# Fitting a minibinder to a Fido domain

A leucine on a helix of the target, a bacterial Fido domain-containing protein, sits at the heart of this site. Phenylalanines and other nonpolar residues extend the surface around it, with charged side chains nearby.

Target sequence: MNIYKTKAKMIGSMVETTSPSKVPTEIKKLLTDYREMSNITFEDIIDFHYRFEKIHPFQDSNGRVGRLIMFKECLKNNIPPFVIEDSAKEYYRRGLNEYASEKGYLTETCRLSQDNYKKMLEYFEYI

Starting minibinder, 64 residues: MSSFTDRAVDRALAGIMDPIESAKLSPRQRRLAVRIVRSELRAILPNVNNEEEVELAMELLADR

This is the structural model for those sequences.
């Protein structure tokens, strides 16, 4: 009976997601809307990430895929990228769970992670 | 890790190399970005269990 512990750590999984039959349509709309945008910002990338996780299109690994897309989209738009390290995972999951009512938890977690990534880049420049 | 997984990782990585190469990164920073992406792809792709999910994941990652 340990399902709840795993699901509690995946805050997005506590929120009802798109039914399997509707996933193709909702993903297509998400991608179409995003691709029509210009001047993509850090906040736009995070909003896309939330919407992707809300749809939850894959049987497994949705969090990892969504975060990888964030990393790629930051690079594409000349925005410093980031990874969500284990120490930030709890805040990140809370951020996803509360994003519809309070965007600050997710965006601040991502910004702090971005700061850590910048420090890592500076370290590699000195080597 | 299976040879199918390795090929899928290579295809997905190839699809996102343009953003990596166009970013304002030093050669060392670029190698780090590639390493991170490859590591995440290796963790993702064994868990995407059917052809439709694999194709969707690759399309999303390869967004051009």
């Amino acid at each position: 009976m340990n399902i709840y512990k795993t699901k509690a750590k995946m805050i997005g999984s506590m929120v009802e997601t798109t039914s399997p039959s509707k996933v193709p349509t909702e993903i297509k709309k998400l991608l179409t809307d995003y691709r029509e945008m210009s001047n993509i910002t850090f906040e736009d990338i995070i909003d896309f990430h939330y919407r992707f996780e809300k749809i939850h299109p894959f049987q497994d690994s949705n969090g990892r895929v969504g975060r990888l897309i964030m990393f790629k989209e930051c690079l594409k738009n000349n925005i410093p990228p980031f990874v969500i390290e284990d120490s930030a995972k709890e805040y990140y999951r809370r951020g996803l769970n509360e994003y519809a009512s309070e965007k600050g938890y997710l965006t601040e977690t991502c910004r702090l992670s971005q700061d850590n990534y910048k420090k890592m880049l500076e370290y590699f420049e000195y080597i | 890790m299976s040879s199918f997984t390795d090929r899928a990782v290579d295809r997905a990585l190839a699809g996102i190399m343009d953003p990596i190469e166009s970013a304002k990164l030093s050669p060392r920073q670029r190698r780090l970005a590639v390493r991170i992406v490859r590591s995440e792809l290796r963790a993702i792709l064994p868990n995407v269990n059917n052809e439709e999910e694999v194709e969707l994941a690759m399309e999303l990652l390869a967004d051009r």

Every structure and binding outcome here comes from computation, and none from experiment. Each variant is built on the template, the best design so far, and compared with it.

## A33E/N47M

Q: What happens when binder helix 2 receives A33E and N47M?

A: The variant ranks about level with the template and is set aside. Binder Glu33 rests against target Phe71, as alanine does. Binder Asn47 touches target Asp60 and hydrogen-bonds to Ser61, whereas methionine only grazes them, and binder Val37 loses target Leu68. The hydrogen bond seems dispensable, unless the replacements offset each other.

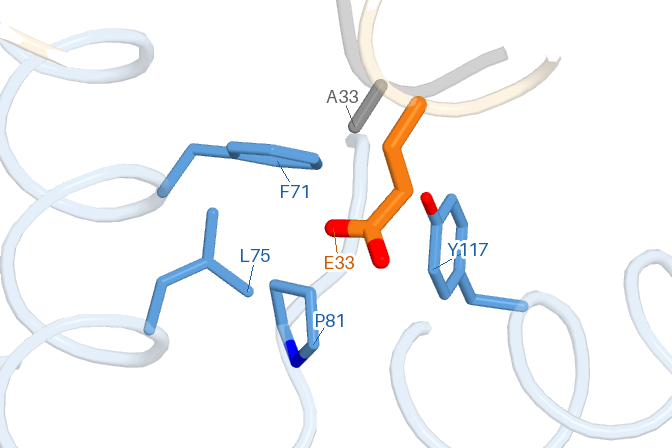
A33E beside target Phe71, Leu75 and Tyr117, with the old side chain gray, the new one orange and target residues blue. These views use one predicted model apiece and draw its polar contacts as dashes; some don't hold up in repeat predictions, and the text doesn't count them.

## A23M

Q: How does A23M, in the loop after binder helix 1, fare?

A: It is predicted to weaken binding, so alanine stays. Binder Ala23 lies against target Leu75, while the methionine variant cannot be placed reliably. A long side chain may not fit there.

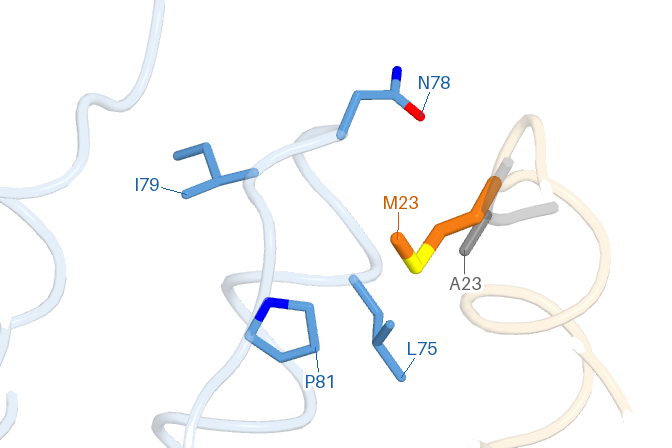
A23M with target Leu75, Asn78, Ile79 and Pro81.

## E53G

Q: What follows when E53G removes a side chain from binder helix 3?

A: The predicted effect is neutral, and the template is unchanged. Binder Glu53 only brushes target Phe58 and Gln59, so there may be little to lose, although the variant's own contacts are uncertain.

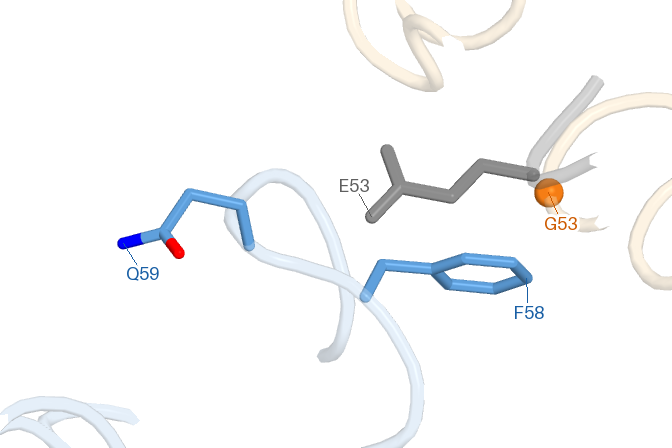
E53G near target Phe58 and Gln59.

## D63R/R64N

Q: What do D63R and R64N do at the binder's tail?

A: Together they leave the ranking much the same and are not kept. Binder Asp63 forms salt bridges with target Arg35 and Lys76, and binder Arg64 skims that lysine. Reversing the aspartate's charge might seem costly, and with no dependable model of the variant, the tie is unexplained.

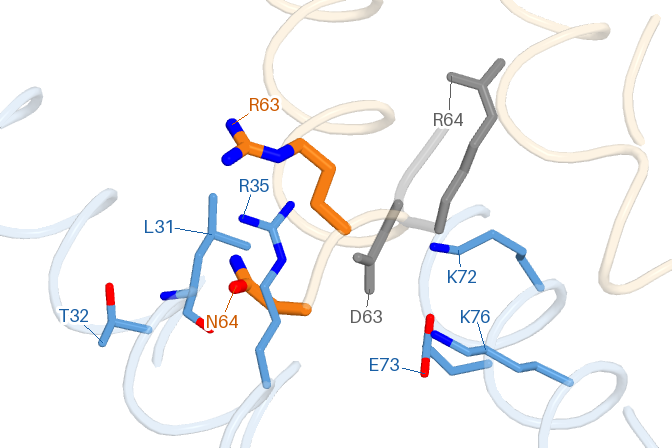
D63R/R64N overlaid on the template's pose, near target Arg35, Lys72, Glu73 and Lys76.

## A23V/A57G

Q: How does the binder respond to A23V in the loop and A57G in helix 3?

A: The variant scores below the template and is dropped. Binder Ala23 meets target Leu75, and binder Ala57 hardly reaches target Phe58; the new contacts are unresolved. Valine may crowd the loop, or glycine may loosen the helix, but neither is tested alone.

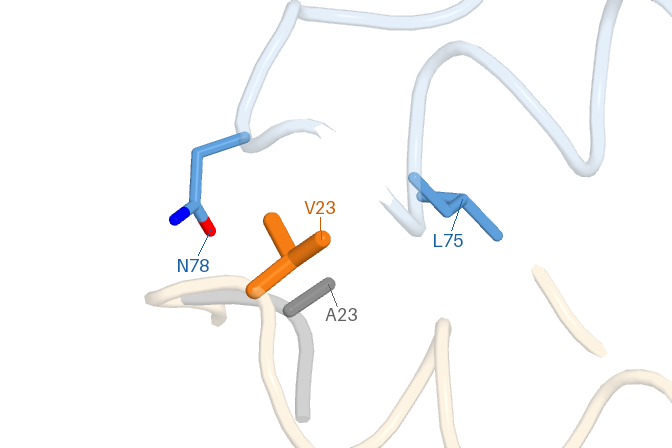
A23V beside target Leu75 and Asn78.

## L41I

Q: Does L41I, a swap between isomers in binder helix 2, matter?

A: Its predicted effect is negative, so leucine remains. Binder Leu41 presses on target Leu68, and no trustworthy placement emerges for isoleucine. Branching closer to the backbone may suit this contact, or the helix, less well.

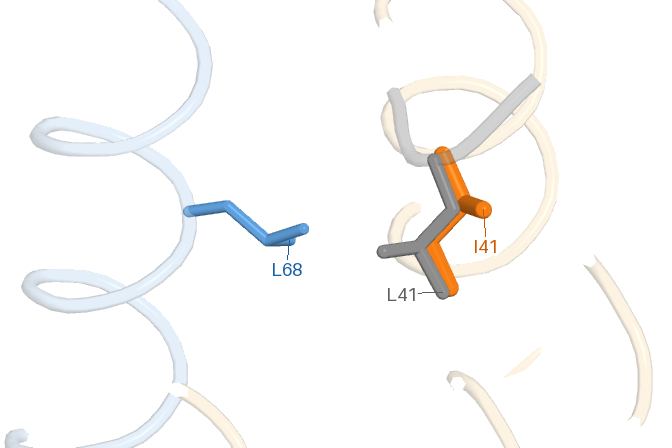
L41I next to target Leu68.

## A43S

Q: What comes of adding a hydroxyl to binder helix 2 with A43S?

A: The ranking hardly moves, and alanine is retained. Binder Ala43 sits against target Arg64. Serine may be small enough to do likewise, though its position is uncertain.

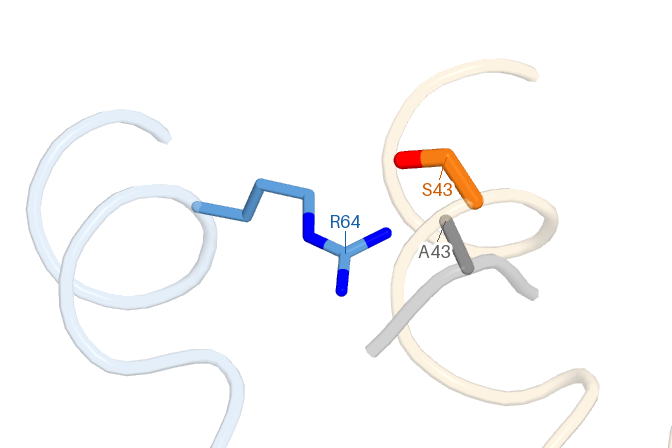
A43S next to target Arg64.

## P19S

Q: How does P19S in binder helix 1 compare?

A: It scores roughly even with the template and is not adopted. Binder Pro19 nestles against target Lys72, Leu75 and Lys76, which serine barely reaches. That packing appears to contribute little in this template.

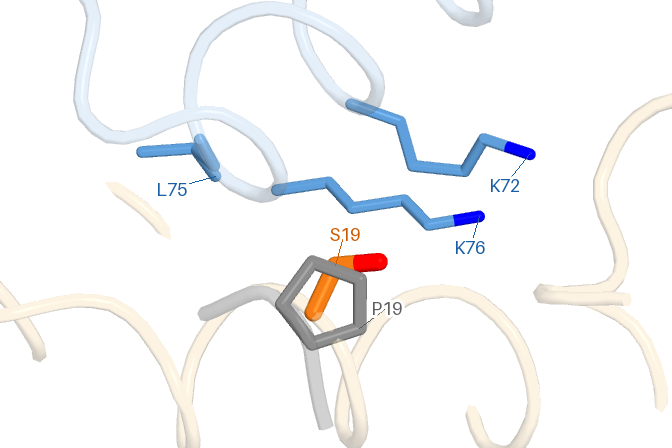
P19S with target Lys72, Leu75 and Lys76.

## L56F

Q: What does the aromatic ring of L56F do in binder helix 3?

A: Predicted binding is about unchanged, so leucine stays. The side chain trades target Phe58 for Ile3 and Tyr4. Elsewhere, binder Glu40 and Leu61 lose target Leu68 and binder Leu60 loses Phe58, while binder Arg28, Leu32 and Met58 gain contacts. The gains and losses plausibly cancel.

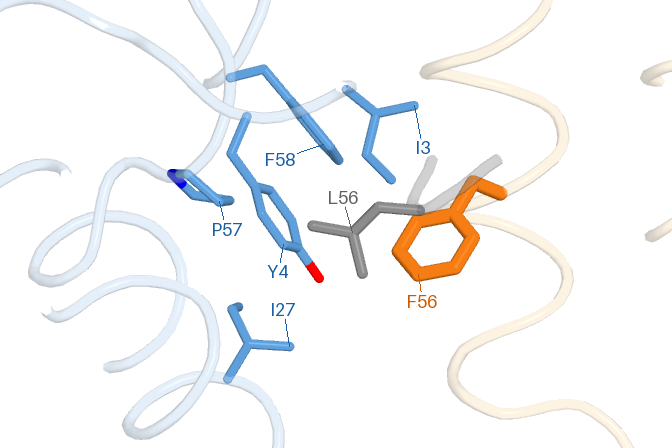
L56F among target Ile3, Tyr4, Ile27, Pro57 and Phe58.

## R28E

Q: What happens when R28E reverses a charge in binder helix 2?

A: The variant ranks worse and is discarded. Binder Arg28 hydrogen-bonds to the backbone of target Ile127, at the chain's end. Glutamate cannot donate such a bond and may be repelled by target Glu125, though no reliable structure confirms this.

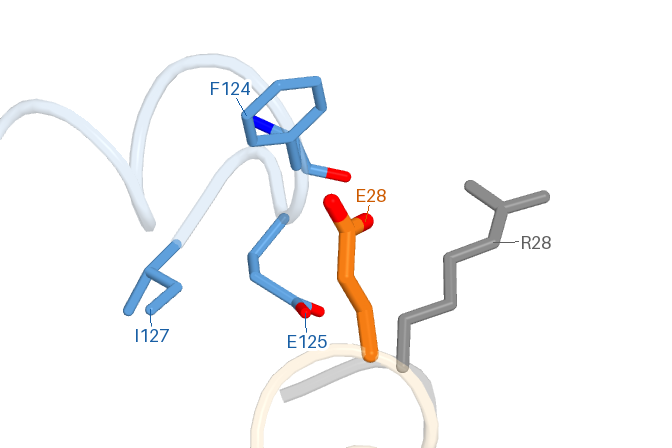
R28E near target Phe124, Glu125 and Ile127.

## I16F/I36Y

Q: How do I16F in binder helix 1 and I36Y in helix 2 fare together?

A: They are predicted to strengthen binding greatly, and this variant becomes the template. Binder Phe16 keeps isoleucine's contact with target Lys72 and also reaches Leu68. Binder Tyr36 lies on target Phe71 and Val83, as its predecessor does.

Elsewhere, binder Glu40 gains target Arg64, binder Leu61 gains target Val65, and binder Arg64 makes a backbone hydrogen bond to target Lys76, while binder Leu32 loses target Met120. The rings probably cover the nonpolar surface more fully, but neither replacement can be credited alone.

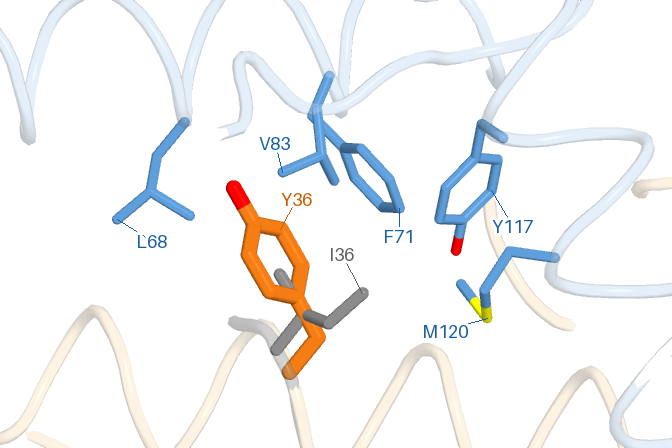
I36Y with target Leu68, Phe71, Val83, Tyr117 and Met120.

## E51D

Q: What is the effect of E51D, which shortens an acidic side chain in binder helix 3?

A: The variant scores far above the template and takes its place. Neither glutamate nor aspartate touches the target steadily, so direct contacts do not explain this.

Binder Ala33, Tyr36 and Leu56 gain target Phe71, Leu68 and Pro57, respectively, while binder Glu40, Asn47 and Leu61 lose packing against target Arg64, Asp60 and Val65. Aspartate near the start of the helix might alter how the binder settles.

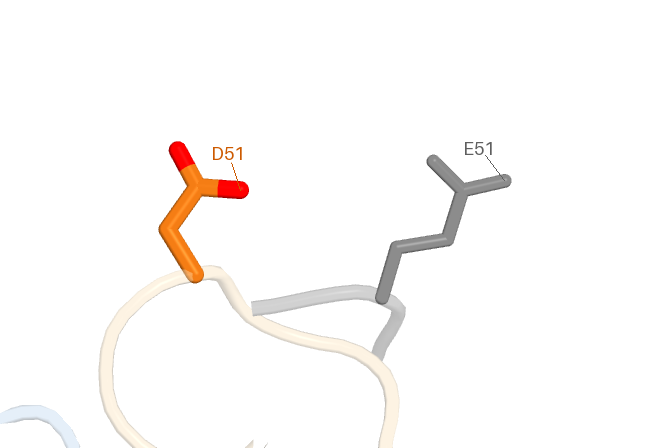
E51D with the earlier binder overlaid on the new pose and no target residue close enough to draw.

## E52A/L61A

Q: What follows when E52A and L61A trim both ends of binder helix 3?

A: The predicted effect is strongly negative, and the template stands. Binder Ala61 keeps the backbone hydrogen bond to target Lys72 but loses leucine's packing against Leu68. Binder Ala52 still touches target Ile3 and adds Met1. Binder Glu53 also loses its hydrogen bond to the backbone of target Gln59. Uncovering Leu68 is a plausible cost, although the two replacements are not separated.

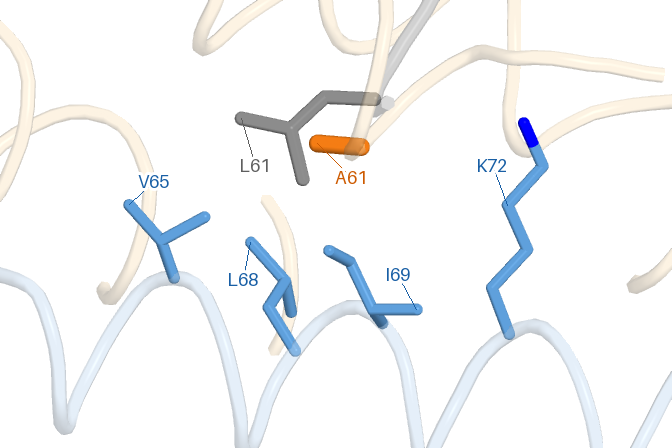
L61A among target Val65, Leu68, Ile69 and Lys72.

## P19Q/A43Y

Q: Where does a variant with P19Q in binder helix 1 and A43Y in helix 2 rank?

A: It ranks far worse, and neither replacement is kept. Binder Gln19 holds target Leu75 and Lys76 but gives up proline's contact with Lys72. Binder Tyr43 meets target Arg64, as alanine does, while its neighbour Ile44 loses target Ser61. Serine is tolerated at each position in the starting design, so added bulk at either may be the trouble.

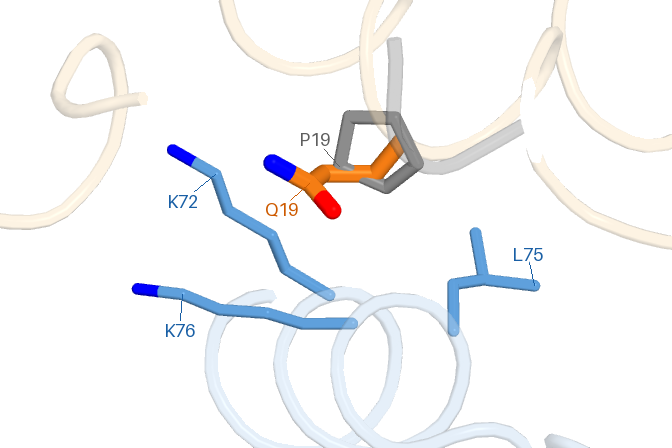
P19Q with target Lys72, Leu75 and Lys76.

## P19A/L60M

Q: What do P19A in binder helix 1 and L60M in helix 3 bring?

A: The pair is predicted to weaken binding sharply and is rejected. Of proline's partners, binder Ala19 retains only target Lys76. Binder Leu60 fits among target Leu31, Phe52, Phe58 and Ile69, and methionine misses Ile69. Binder Arg64 also comes close to the like charge of target Lys76. Branched leucine may fill this pocket better, but either replacement could be responsible.

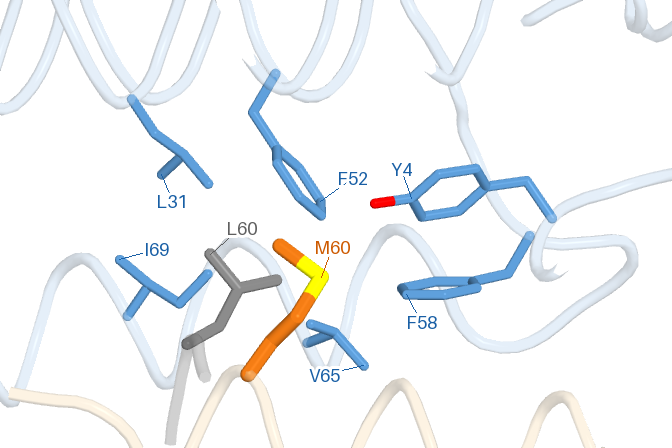
L60M among target Leu31, Phe52, Phe58 and Ile69.

## A57W

Q: How does A57W in binder helix 3 fare?

A: It scores far below the template, so alanine stays. Binder Ala57 rests on target Phe58, and tryptophan adds Ile3 and Val65. Despite further gains, including a salt bridge from binder Asp63 to target Lys76, binder Tyr36 and Leu61 both lose target Leu68. The large ring may wedge the binder away from the centre of the site.

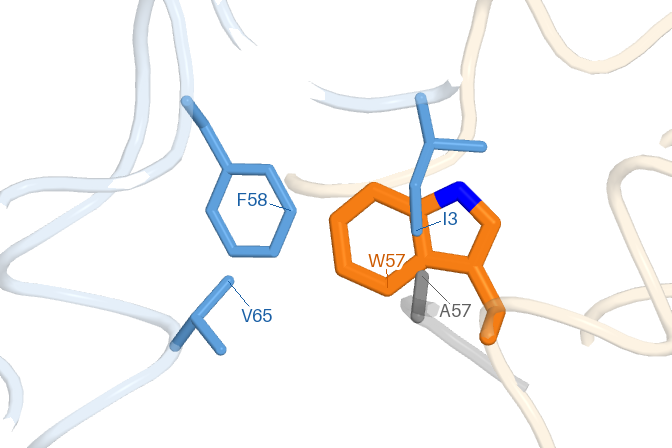
A57W beside target Ile3, Phe58 and Val65.

## I16F/I36Y/E51D

The best design overall carries these three replacements and ranks far better than the start, with a confidently predicted interface.

Final sequence: MSSFTDRAVDRALAGFMDPIESAKLSPRQRRLAVRYVRSELRAILPNVNNDEEVELAMELLADR

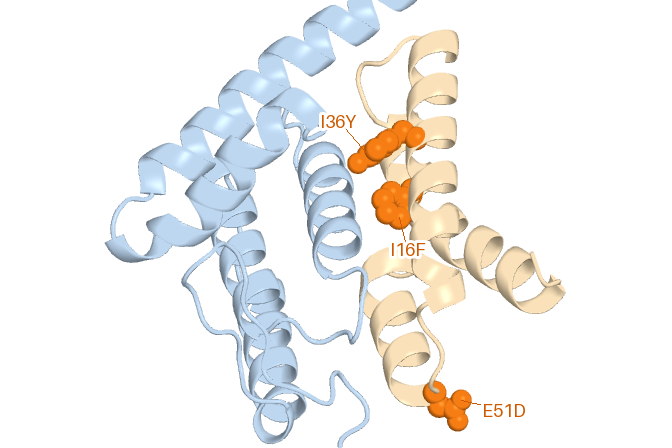
The final complex, with the target pale blue, the binder pale orange and the I16F/I36Y/E51D side chains as orange spheres.

The predictions favor nonpolar cover over target Leu68 and Phe71. Aromatic residues at binder positions 16 and 36, tested only as a pair, supply it alongside Leu41 and Leu61, while binder Leu60 fills the pocket by target Phe52 and Phe58. At the edge they favor arginine over glutamate at binder position 28, where it bonds to the target backbone. Away from the contacts, they prefer aspartate to glutamate at binder position 51.

They also favor keeping alanine at binder positions 23 and 57 and, less certainly, a small residue at 43. They argue against isoleucine at 41, and against bulk that adds contacts elsewhere while pulling the binder off target Leu68.